The target is Salmolysin, from Ruminococcus.

Target sequence: MENADCGYRNEDEHIGRYINHLSKTLRYTTNAMMMKQGEIITGEQCRIIFYIAHRTAHGECVYQRDLEDDFGVKRSSVASILGNLEKSGYIARSVCEEDARIKRITLTEKGLRTSKQMYDNICRLEQYLSNGMTSHEREEFIRLMKLAIENLEKFKEE

Starting minibinder sequence: MSFEDLSPEEQYRIFRQRQREFARQVREGSRLYMDEEGWSPEERAAIMAQVNRMLAEVLREMRRNYERGNKDDPFGLDYYFA

Predicted starting complex, target first:
């Protein structure tokens, strides 16, 4: 018996293939929306602005070291990106009075506006993404994605 | 104790504290930028009025997300930027 059931050996049956393709398509689409609006030059800048907005929305203070630690990039790369964002008016940096080596990062009005535009784009994209799905299908899609994430997290713990 | 284990009253108190801190930090960042750029008092007042209008819109969206059950993730963005 040919074991067509054995494995997901048919790449068209691989959930991971479709997840990767969808993820890439979402990132490309989001970046294209922002570029058409003229607010952000690169995807890295967009991600950093969202990181700052996200942490700030949780009531946290954001420090330059947090970005260096969380983004897994070289310190010089983060410093260059932050310098460009500051020069362009998206963020402001200040030194901590207790330790001048500590630089705190805050959004400006321009940074906030860019974050809101991106949030609105994500919301619009979500409506477009779910077009043609019933409410039940959308809920099941989300549930199944969460289940897959949980399965991978359990595998890592083994 | 996790956020979900807190009473509704305590959850709301934390949410309001987050809103206040968010607004404080954005106003601070905007003032720091304007200080560096040397704008006139009239220009600063106009920009701060714009800042406050945008904050009102963002804070309203955070409240809508809270009411939809996204109490610990005000923008619903944790997954995108975790």
């Amino acid at each position: 018996m040919e074991n067509a059931d054995c494995g997901y050996r048919n790449e068209d049956e691989h959930i991971g293939r479709y997840i990767n393709h969808l993820s890439k398509t979402l990132r490309y689409t989001t970046n294209a929306m922002m570029m058409k609006q003229g607010e952000i030059i690169t995807g890295e800048q967009c991600r950093i602005i969202f990181y700052i907005a996200h942490r700030t929305a949780h009531g946290e203070c954001v420090y330059q070291r947090d970005l260096e630690d969380d983004f897994g990039v070289k310190r010089s790369s983060v410093a260059s990106i932050l310098g460009n964002l500051e020069k362009s008016g998206y963020i402001a940096r200040s030194v901590c009075e207790e330790d001048a080596r500590i630089k705190r990062i805050t959004l400006t009005e321009k940074g906030l506006r860019t974050s809101k535009q991106m949030y609105d784009n994500i919301c619009r994209l979500e409506q477009y993404l779910s077009n043609g799905m019933t409410s039940h299908e959308r809920e099941e899609f989300i549930r199944l994605m969460k289940l897959a994430i949980e399965n991978l997290e359990k595998f890592k713990e083994e | 104790m996790s956020f979900e284990d807190l009473s509704p009253e305590e959850q709301y108190r934390i949410f309001r504290q987050r809103q206040r801190e968010f607004a404080r930090q954005v106003r601070e960042g905007s003032r720091l930028y304007m200080d560096e750029e040397g704008w006139s008092p009239e220009e600063r007042a106009a920009i701060m009025a714009q800042v406050n209008r945008m904050l009102a819109e963002v804070l309203r969206e955070m409240r809508r997300n809270y009411e939809r059950g996204n109490k610990d993730d005000p923008f619903g963005l944790d997954y995108y930027f975790a």

All structures and binding effects described here come from prediction, and none has been measured.

## Candidate 1: Y33->P

The binder's Y33, in helix 1, rests against target G89 and T108. With Y33->P, the candidate ranks worse than the starting design, and no reliable bound arrangement emerges. Proline lacks tyrosine's broad ring and cannot donate a backbone hydrogen bond, so both packing and helix shape may suffer.

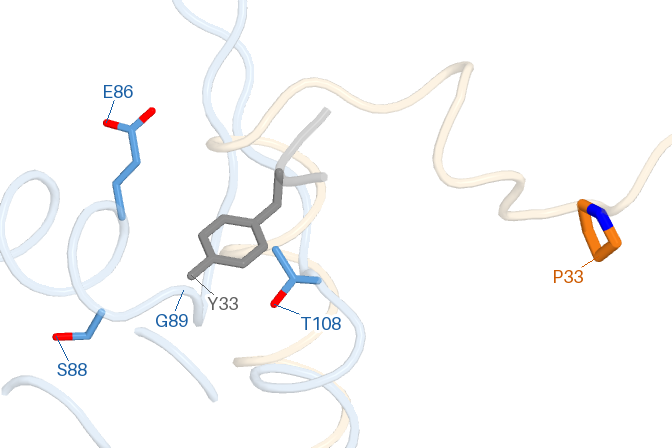
Y33->P overlaid on the earlier pose near target G89 and T108, with the old side chain gray, the new one orange and target residues blue. These views use one predicted model apiece and draw its polar contacts as dashes; the text counts only contacts that most of the models share.

## Candidate 2: E36->Y

E36->Y replaces a helix 1 glutamate that has no consistent contact with the target. The result is a predicted loss, with the binder's placement uncertain. The contacts do not explain it.

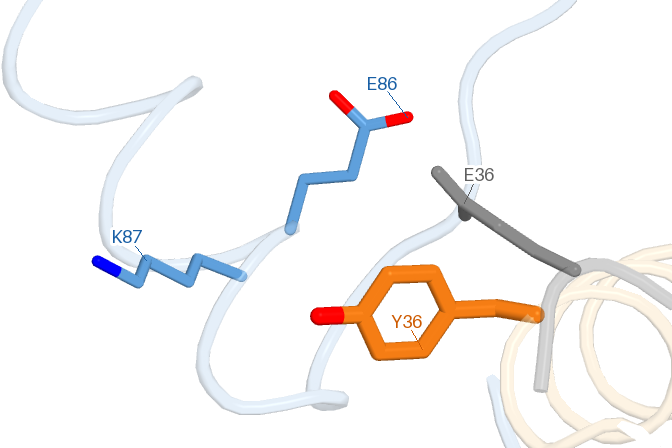
E36->Y overlaid on the earlier pose, with target E86 and K87.

## Candidate 3: Y80->K

In binder helix 3, Y80 lies against target I122. The modelled interaction gets weaker with Y80->K, and the complex cannot be placed with confidence. A charged, flexible lysine is probably a poor partner for the nonpolar isoleucine.

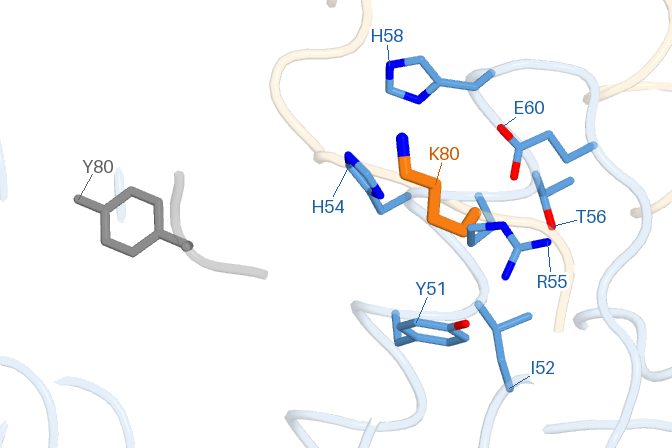
Y80->K overlaid on the earlier pose, with target Y51, H54 and H58.

## Candidate 4: M54->L

The binder's M54, in helix 2, packs against target L112 and R113. M54->L increases predicted affinity, and this candidate becomes the working design.

L54 keeps the same partners, although binder Q50 loses its contact with target E109 and binder M62 its contact with target A57. The gain therefore does not seem to come from a broader interface. Leucine favors helices and is less flexible than methionine, so it may cover the same patch at a lower cost in freedom of movement.

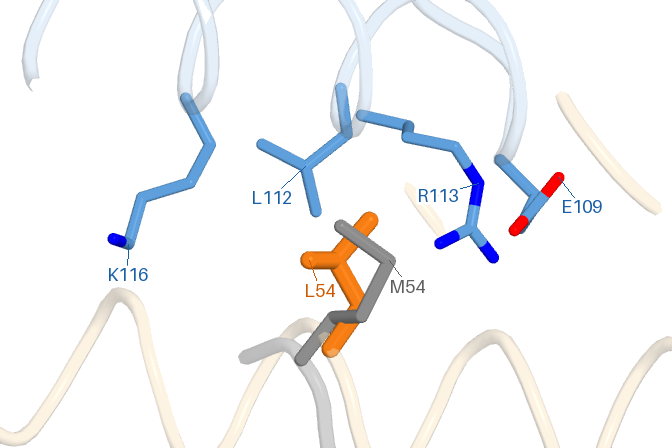
M54->L beside target E109, L112, R113 and K116.

## Candidate 5: R18->K and E28->D

Both replacements in helix 1 preserve charge. Binder R18 lies against target H58 and hydrogen-bonds to its backbone, while binder E28 forms a salt bridge with target R104. Together, R18->K and E28->D rank worse than the working design and leave the binding mode unresolved. Both new side chains are shorter, so reach may matter as well as charge, though either could be responsible.

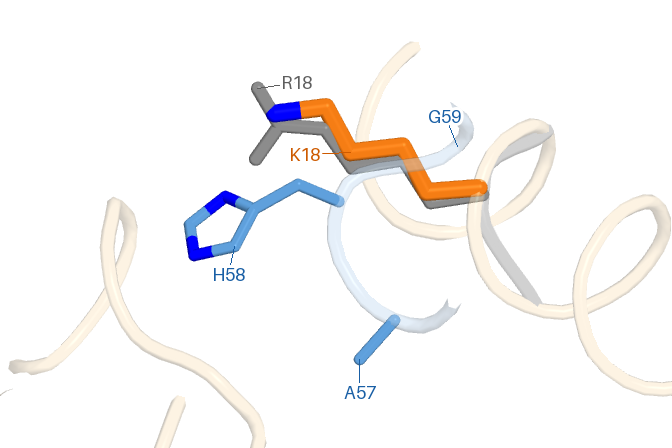
R18->K with target A57, H58 and G59.

## Candidate 6: F22->H and Y80->R

F22->H alters a helix 1 ring that packs against target T56, A57 and L112. Y80->R alters the binder tyrosine that, in the working design, touches target I122 and E126 and hydrogen-bonds to the latter. Predicted affinity decreases sharply, and no dependable pose is found. Each replacement puts a more polar group against nonpolar surface, a plausible cost at either site.

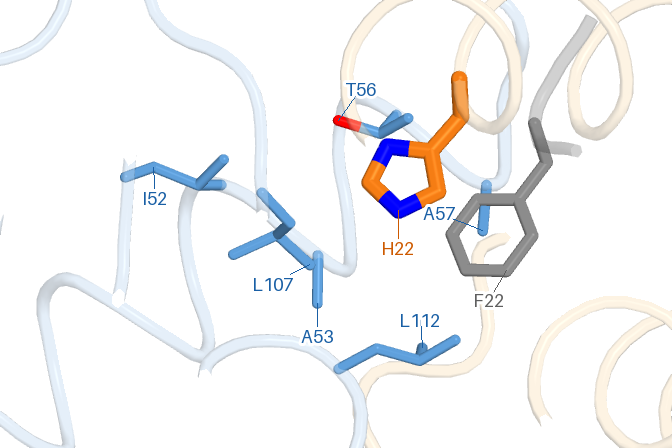
F22->H overlaid on the earlier pose, with target A53, T56, A57 and L112.

## Candidate 7: R18->Y and Y80->F

R18->Y removes the binder arginine that bonds to the backbone of target H58, and Y80->F removes the hydroxyl that bonds to target E126. The pair brings a predicted loss.

Y18 still rests on target H58 and F80 packs against target F50 and I122, but neither hydrogen bond survives. Binder L32, L77 and D78 also lose their packing against target A92, Y119 and H54, respectively. The missing bonds may contribute, but the effects of the two replacements cannot be separated.

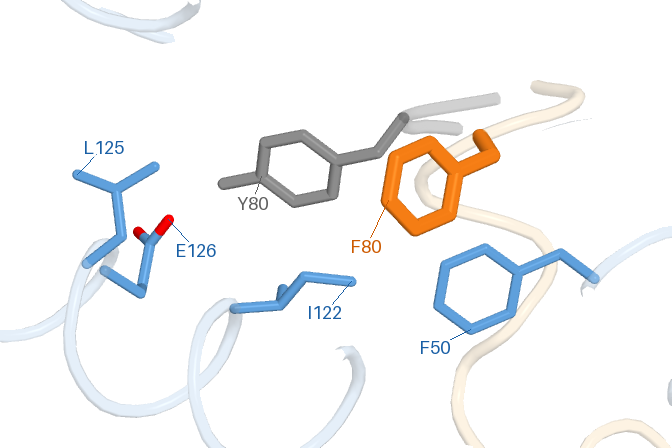
Y80->F with target F50, I122, L125 and E126.

## Candidate 8: S30->H and L32->H

In helix 1, binder S30 hydrogen-bonds to the backbone of target E109, and binder L32 packs against A92 on a target strand. With S30->H and L32->H, the modelled interaction gets much weaker and its geometry becomes uncertain. Histidine may be too bulky for serine's close approach to the backbone, or too polar to stand in for leucine.

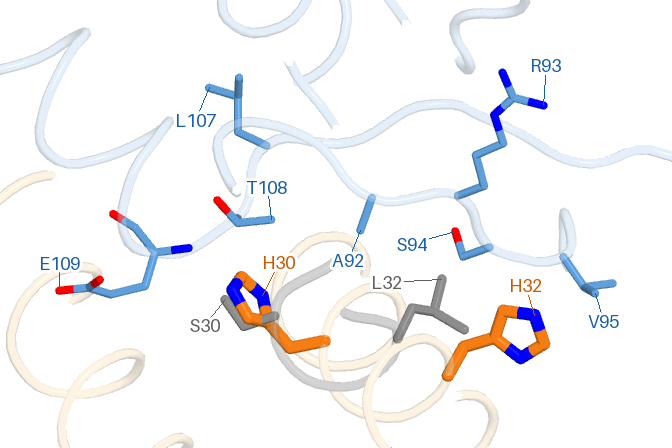
S30->H and L32->H with target A92, S94, T108 and E109.

## Candidate 9: F22->W and V58->P

F22->W enlarges the binder ring lying on target T56, A57 and L112. V58->P replaces a helix 2 valine that touches target L112 and K116. This candidate ranks far worse and yields no trustworthy complex. Tryptophan may crowd its site, and proline may disrupt helix 2; either could account for the result.

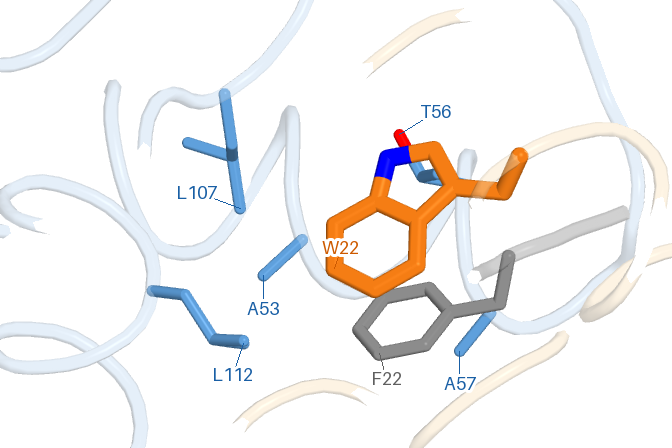
F22->W overlaid on the earlier pose, with target A53, T56, A57 and L112.

## Candidate 10: L55->F and F81->D

Binder L55, in helix 2, touches target L112, while binder F81, in helix 3, packs against target R47, F50 and M118. Combining L55->F with F81->D produces a large predicted loss, without a well-defined pose. Aspartate gives up a ring's worth of nonpolar surface, and phenylalanine may not fit the space leucine occupied. The share due to each is unknown.

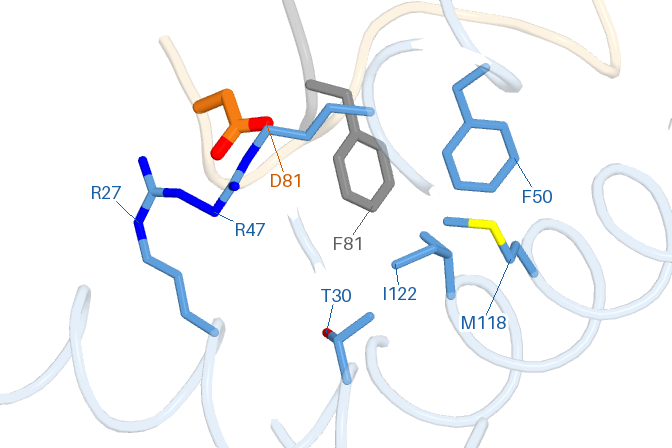
F81->D overlaid on the earlier pose, with target R47, F50 and M118.

## Candidate 11: R18->E

R18->E reverses the charge of the binder residue that lies on target H58 and bonds to its backbone. Predicted affinity decreases steeply, and the binder has no convincing placement. Arginine can donate a hydrogen bond to a backbone carbonyl, whereas charged glutamate cannot. A long donor seems to suit this spot, consistent with the losses in the candidates carrying the shorter lysine or a tyrosine that makes no such bond.

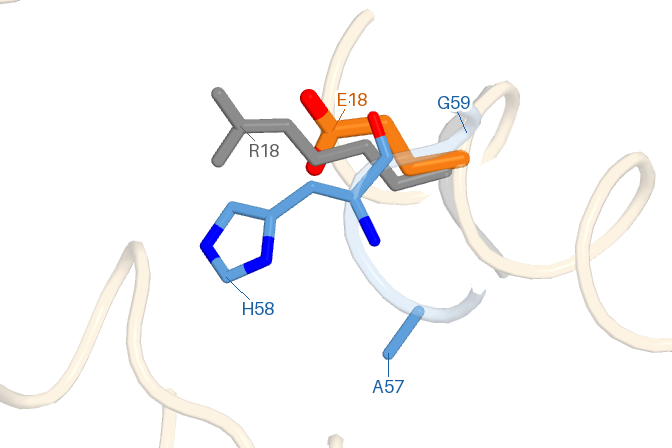
R18->E with target A57, H58 and G59.

## Candidate 12: E21->Q and F22->E

Binder E21 rests against G59 in a target loop, and its neighbor F22 covers target T56, A57 and L112. E21->Q with F22->E makes the modelled interaction far weaker, leaving the pose in doubt. Glutamine roughly preserves glutamate's shape, so the charge introduced at the largely nonpolar site of F22 is the likelier cause, though it is not tested alone.

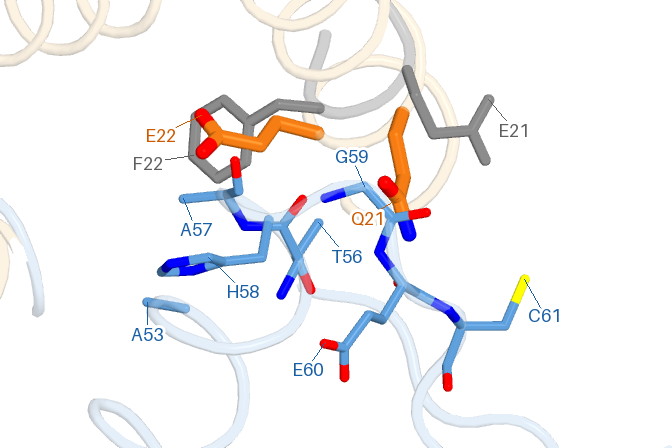
E21->Q and F22->E overlaid on the earlier pose, with target T56, A57 and G59.

## Candidate 13: F81->H

F81->H changes the helix 3 ring that meets target R47, F50 and M118. The candidate ranks worse. H81 makes no lasting contact with the target, and binder D78 no longer packs against target H54. A smaller, more polar ring apparently fails to hold this hydrophobic patch, a reading that also fits the candidate with aspartate here.

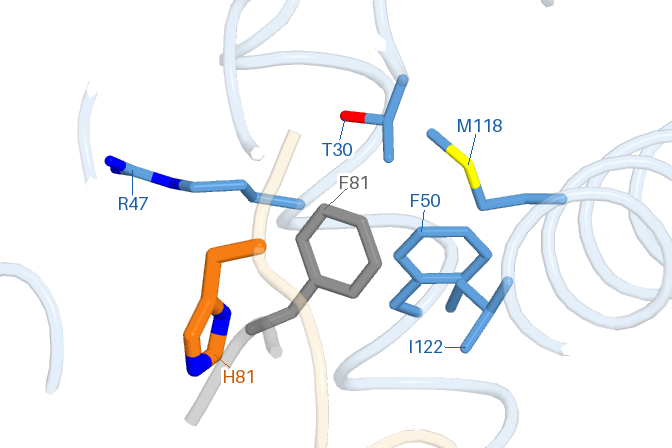
F81->H with target R47, F50, M118 and I122.

## Candidate 14: L54->E and A82->R

L54->E replaces the binder leucine on target L112 and R113, and A82->R replaces the terminal alanine, which has no regular target partner. A predicted loss follows.

E54 retains that packing but brings its negative charge close to target E109, while R82 finds no stable partner. Binder Q50 regains contact with target E109, and binder L32 loses target A92. Repulsion at position 54 is a reasonable explanation, although an indirect effect of R82 cannot be excluded.

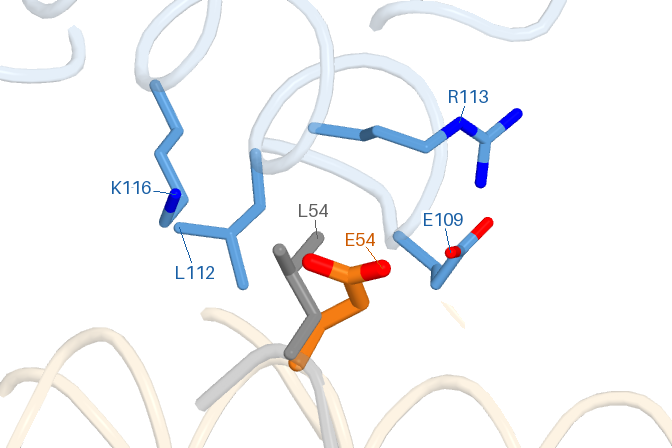
L54->E with target E109, L112, R113 and K116.

## Candidate 15: V26->K

Binder V26, in helix 1, packs against target L112. V26->K greatly weakens the modelled interaction, and no credible docked arrangement remains. Binder F22, L54, L55 and V58 also gather around that leucine in the working design, so lysine probably forces a long, charged side chain into a hydrophobic cluster.

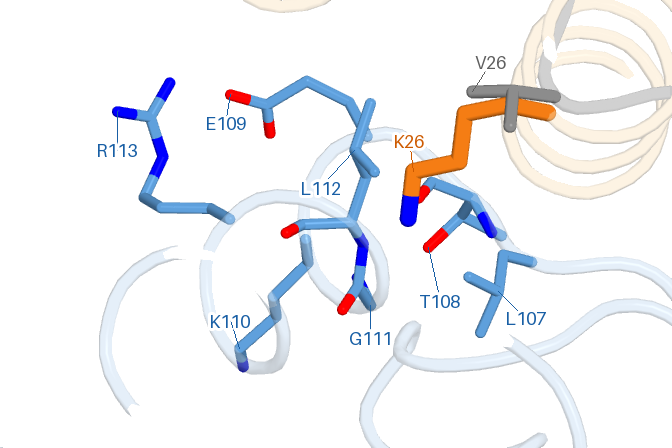
V26->K overlaid on the earlier pose, with target E109, L112 and R113.

## Candidate 16: F22->V

F22->V puts a smaller nonpolar side chain where the binder's ring meets target T56, A57 and L112. On its own it causes a large predicted loss, with no secure pose. Hydrophobicity alone thus seems insufficient, as valine probably cannot span these residues. The paired trials of histidine, tryptophan and glutamate are also consistent with a site that needs phenylalanine's particular size and nonpolar character.

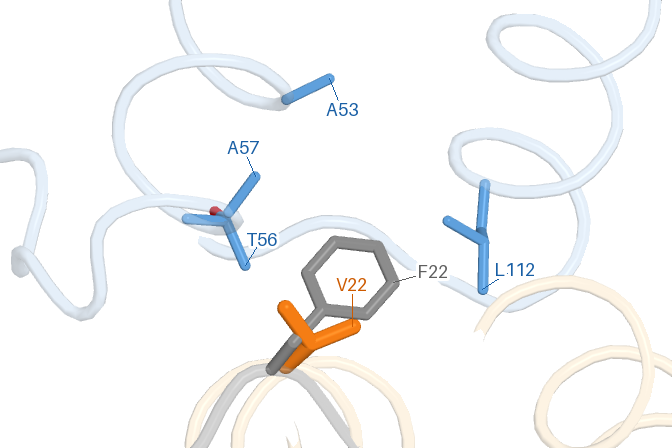
F22->V with target A53, T56, A57 and L112.

## Candidate 17: E28->Y and Y80->L

E28->Y replaces the binder's salt-bridge partner for target R104. Y80->L replaces the tyrosine that touches target I122 and bonds to target E126. The modelled interaction gets stronger, and both replacements enter the working design.

The new contacts are light: Y28 grazes target S94 and T106, and L80 brushes target F50 and I122. Elsewhere, binder I47 meets target E109, and binder M62 and P74 meet target A57. Binder R24 is no longer close to the like-charged target R104, while binder V58 loses target L112 and binder D72 loses its backbone hydrogen bond to target H58.

A modest resettling of the interface may explain the gain, but neither replacement can be credited alone. The old salt bridge and the bond to target E126 both appear dispensable in this combination.

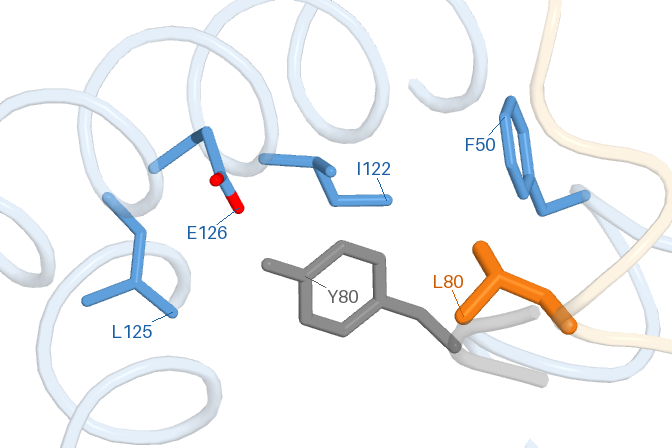
Y80->L with target F50, I122, L125 and E126.

## Candidate 18: L32->Y

Binder L32 packs against A92 on the target strand. With L32->Y, predicted affinity increases, and the replacement is carried forward.

Y32 keeps target A92 and extends to target S94. The gain comes even though binder R24 again approaches target R104 and binder M62 loses target A57. A long, flat ring probably covers these small side chains better than leucine does. Histidine, tried earlier alongside S30->H, offers less reach and less nonpolar surface.

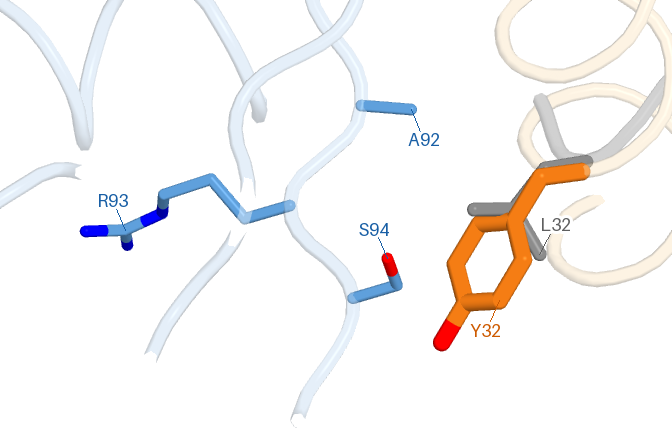
L32->Y with target A92, R93 and S94.

## Candidate 19: E21->R and Q50->F

E21->R changes the binder residue resting on target G59, and Q50->F changes the helix 2 glutamine beside target E109. The candidate ranks far worse than the working design.

R21 keeps its contact with target G59 and adds a hydrogen bond to its backbone, while the binder's new F50 packs against target E109 and R113. Binder Y32 gains packing and a hydrogen bond to the backbone at target R93, binder D72 regains its bond to target H58, and binder R24 moves away from target R104. However, binder Q25 loses its bond to the backbone of target E60, and binder L54 loses contact with target E109. These changes do not readily explain so large a predicted loss, and they show that added contacts need not improve a design.

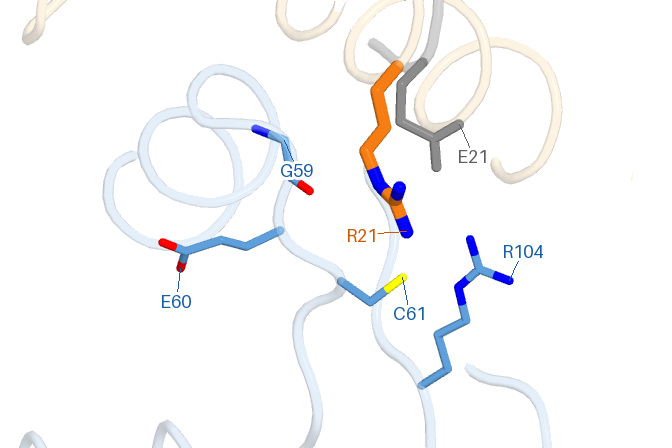
E21->R with target G59, E60, C61 and R104.

## What the predictions favor

The best design is candidate 18, which carries E28->Y, L32->Y, M54->L and Y80->L. It ranks far better than the start, and its interface is predicted with confidence.

Final sequence: MSFEDLSPEEQYRIFRQRQREFARQVRYGSRYYMDEEGWSPEERAAIMAQVNRLLAEVLREMRRNYERGNKDDPFGLDYLFA

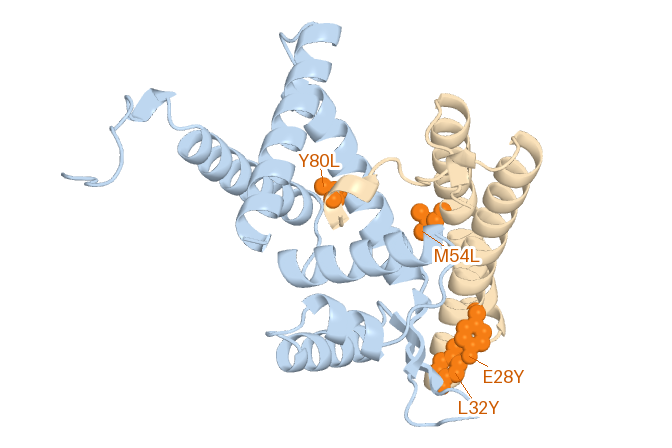
The whole final complex, with the target pale blue, the binder pale orange and the side chains that differ from the start as orange spheres.

The predictions favor a hydrophobic cluster around target L112, built from binder F22, V26, L54 and L55. Position 22 wants phenylalanine, which also covers target A53, T56 and A57. Position 26 does better with valine than lysine, and position 54 with leucine than methionine.

Along the target's strands and adjoining loops, tyrosines are favored: binder Y32 on target A92 and S94, and binder Y33 on target G89 and T108. Binder Y28, which in the final model hydrogen-bonds to target S94 and rests on T106, is supported only together with L80. In helix 3, position 81 wants a nonpolar ring against target F50, and position 80 accepts leucine.

The main polar anchors reach the target's backbone, from binder R18 to target H58, binder Q25 to target E60 and binder S30 to target E109. Of these, only the arginine is tested alone. The predictions argue against placing charge in the hydrophobic cluster, putting an acid at position 18 or close to target E109, shrinking the rings at positions 22 and 81, and introducing proline into the contacting helices.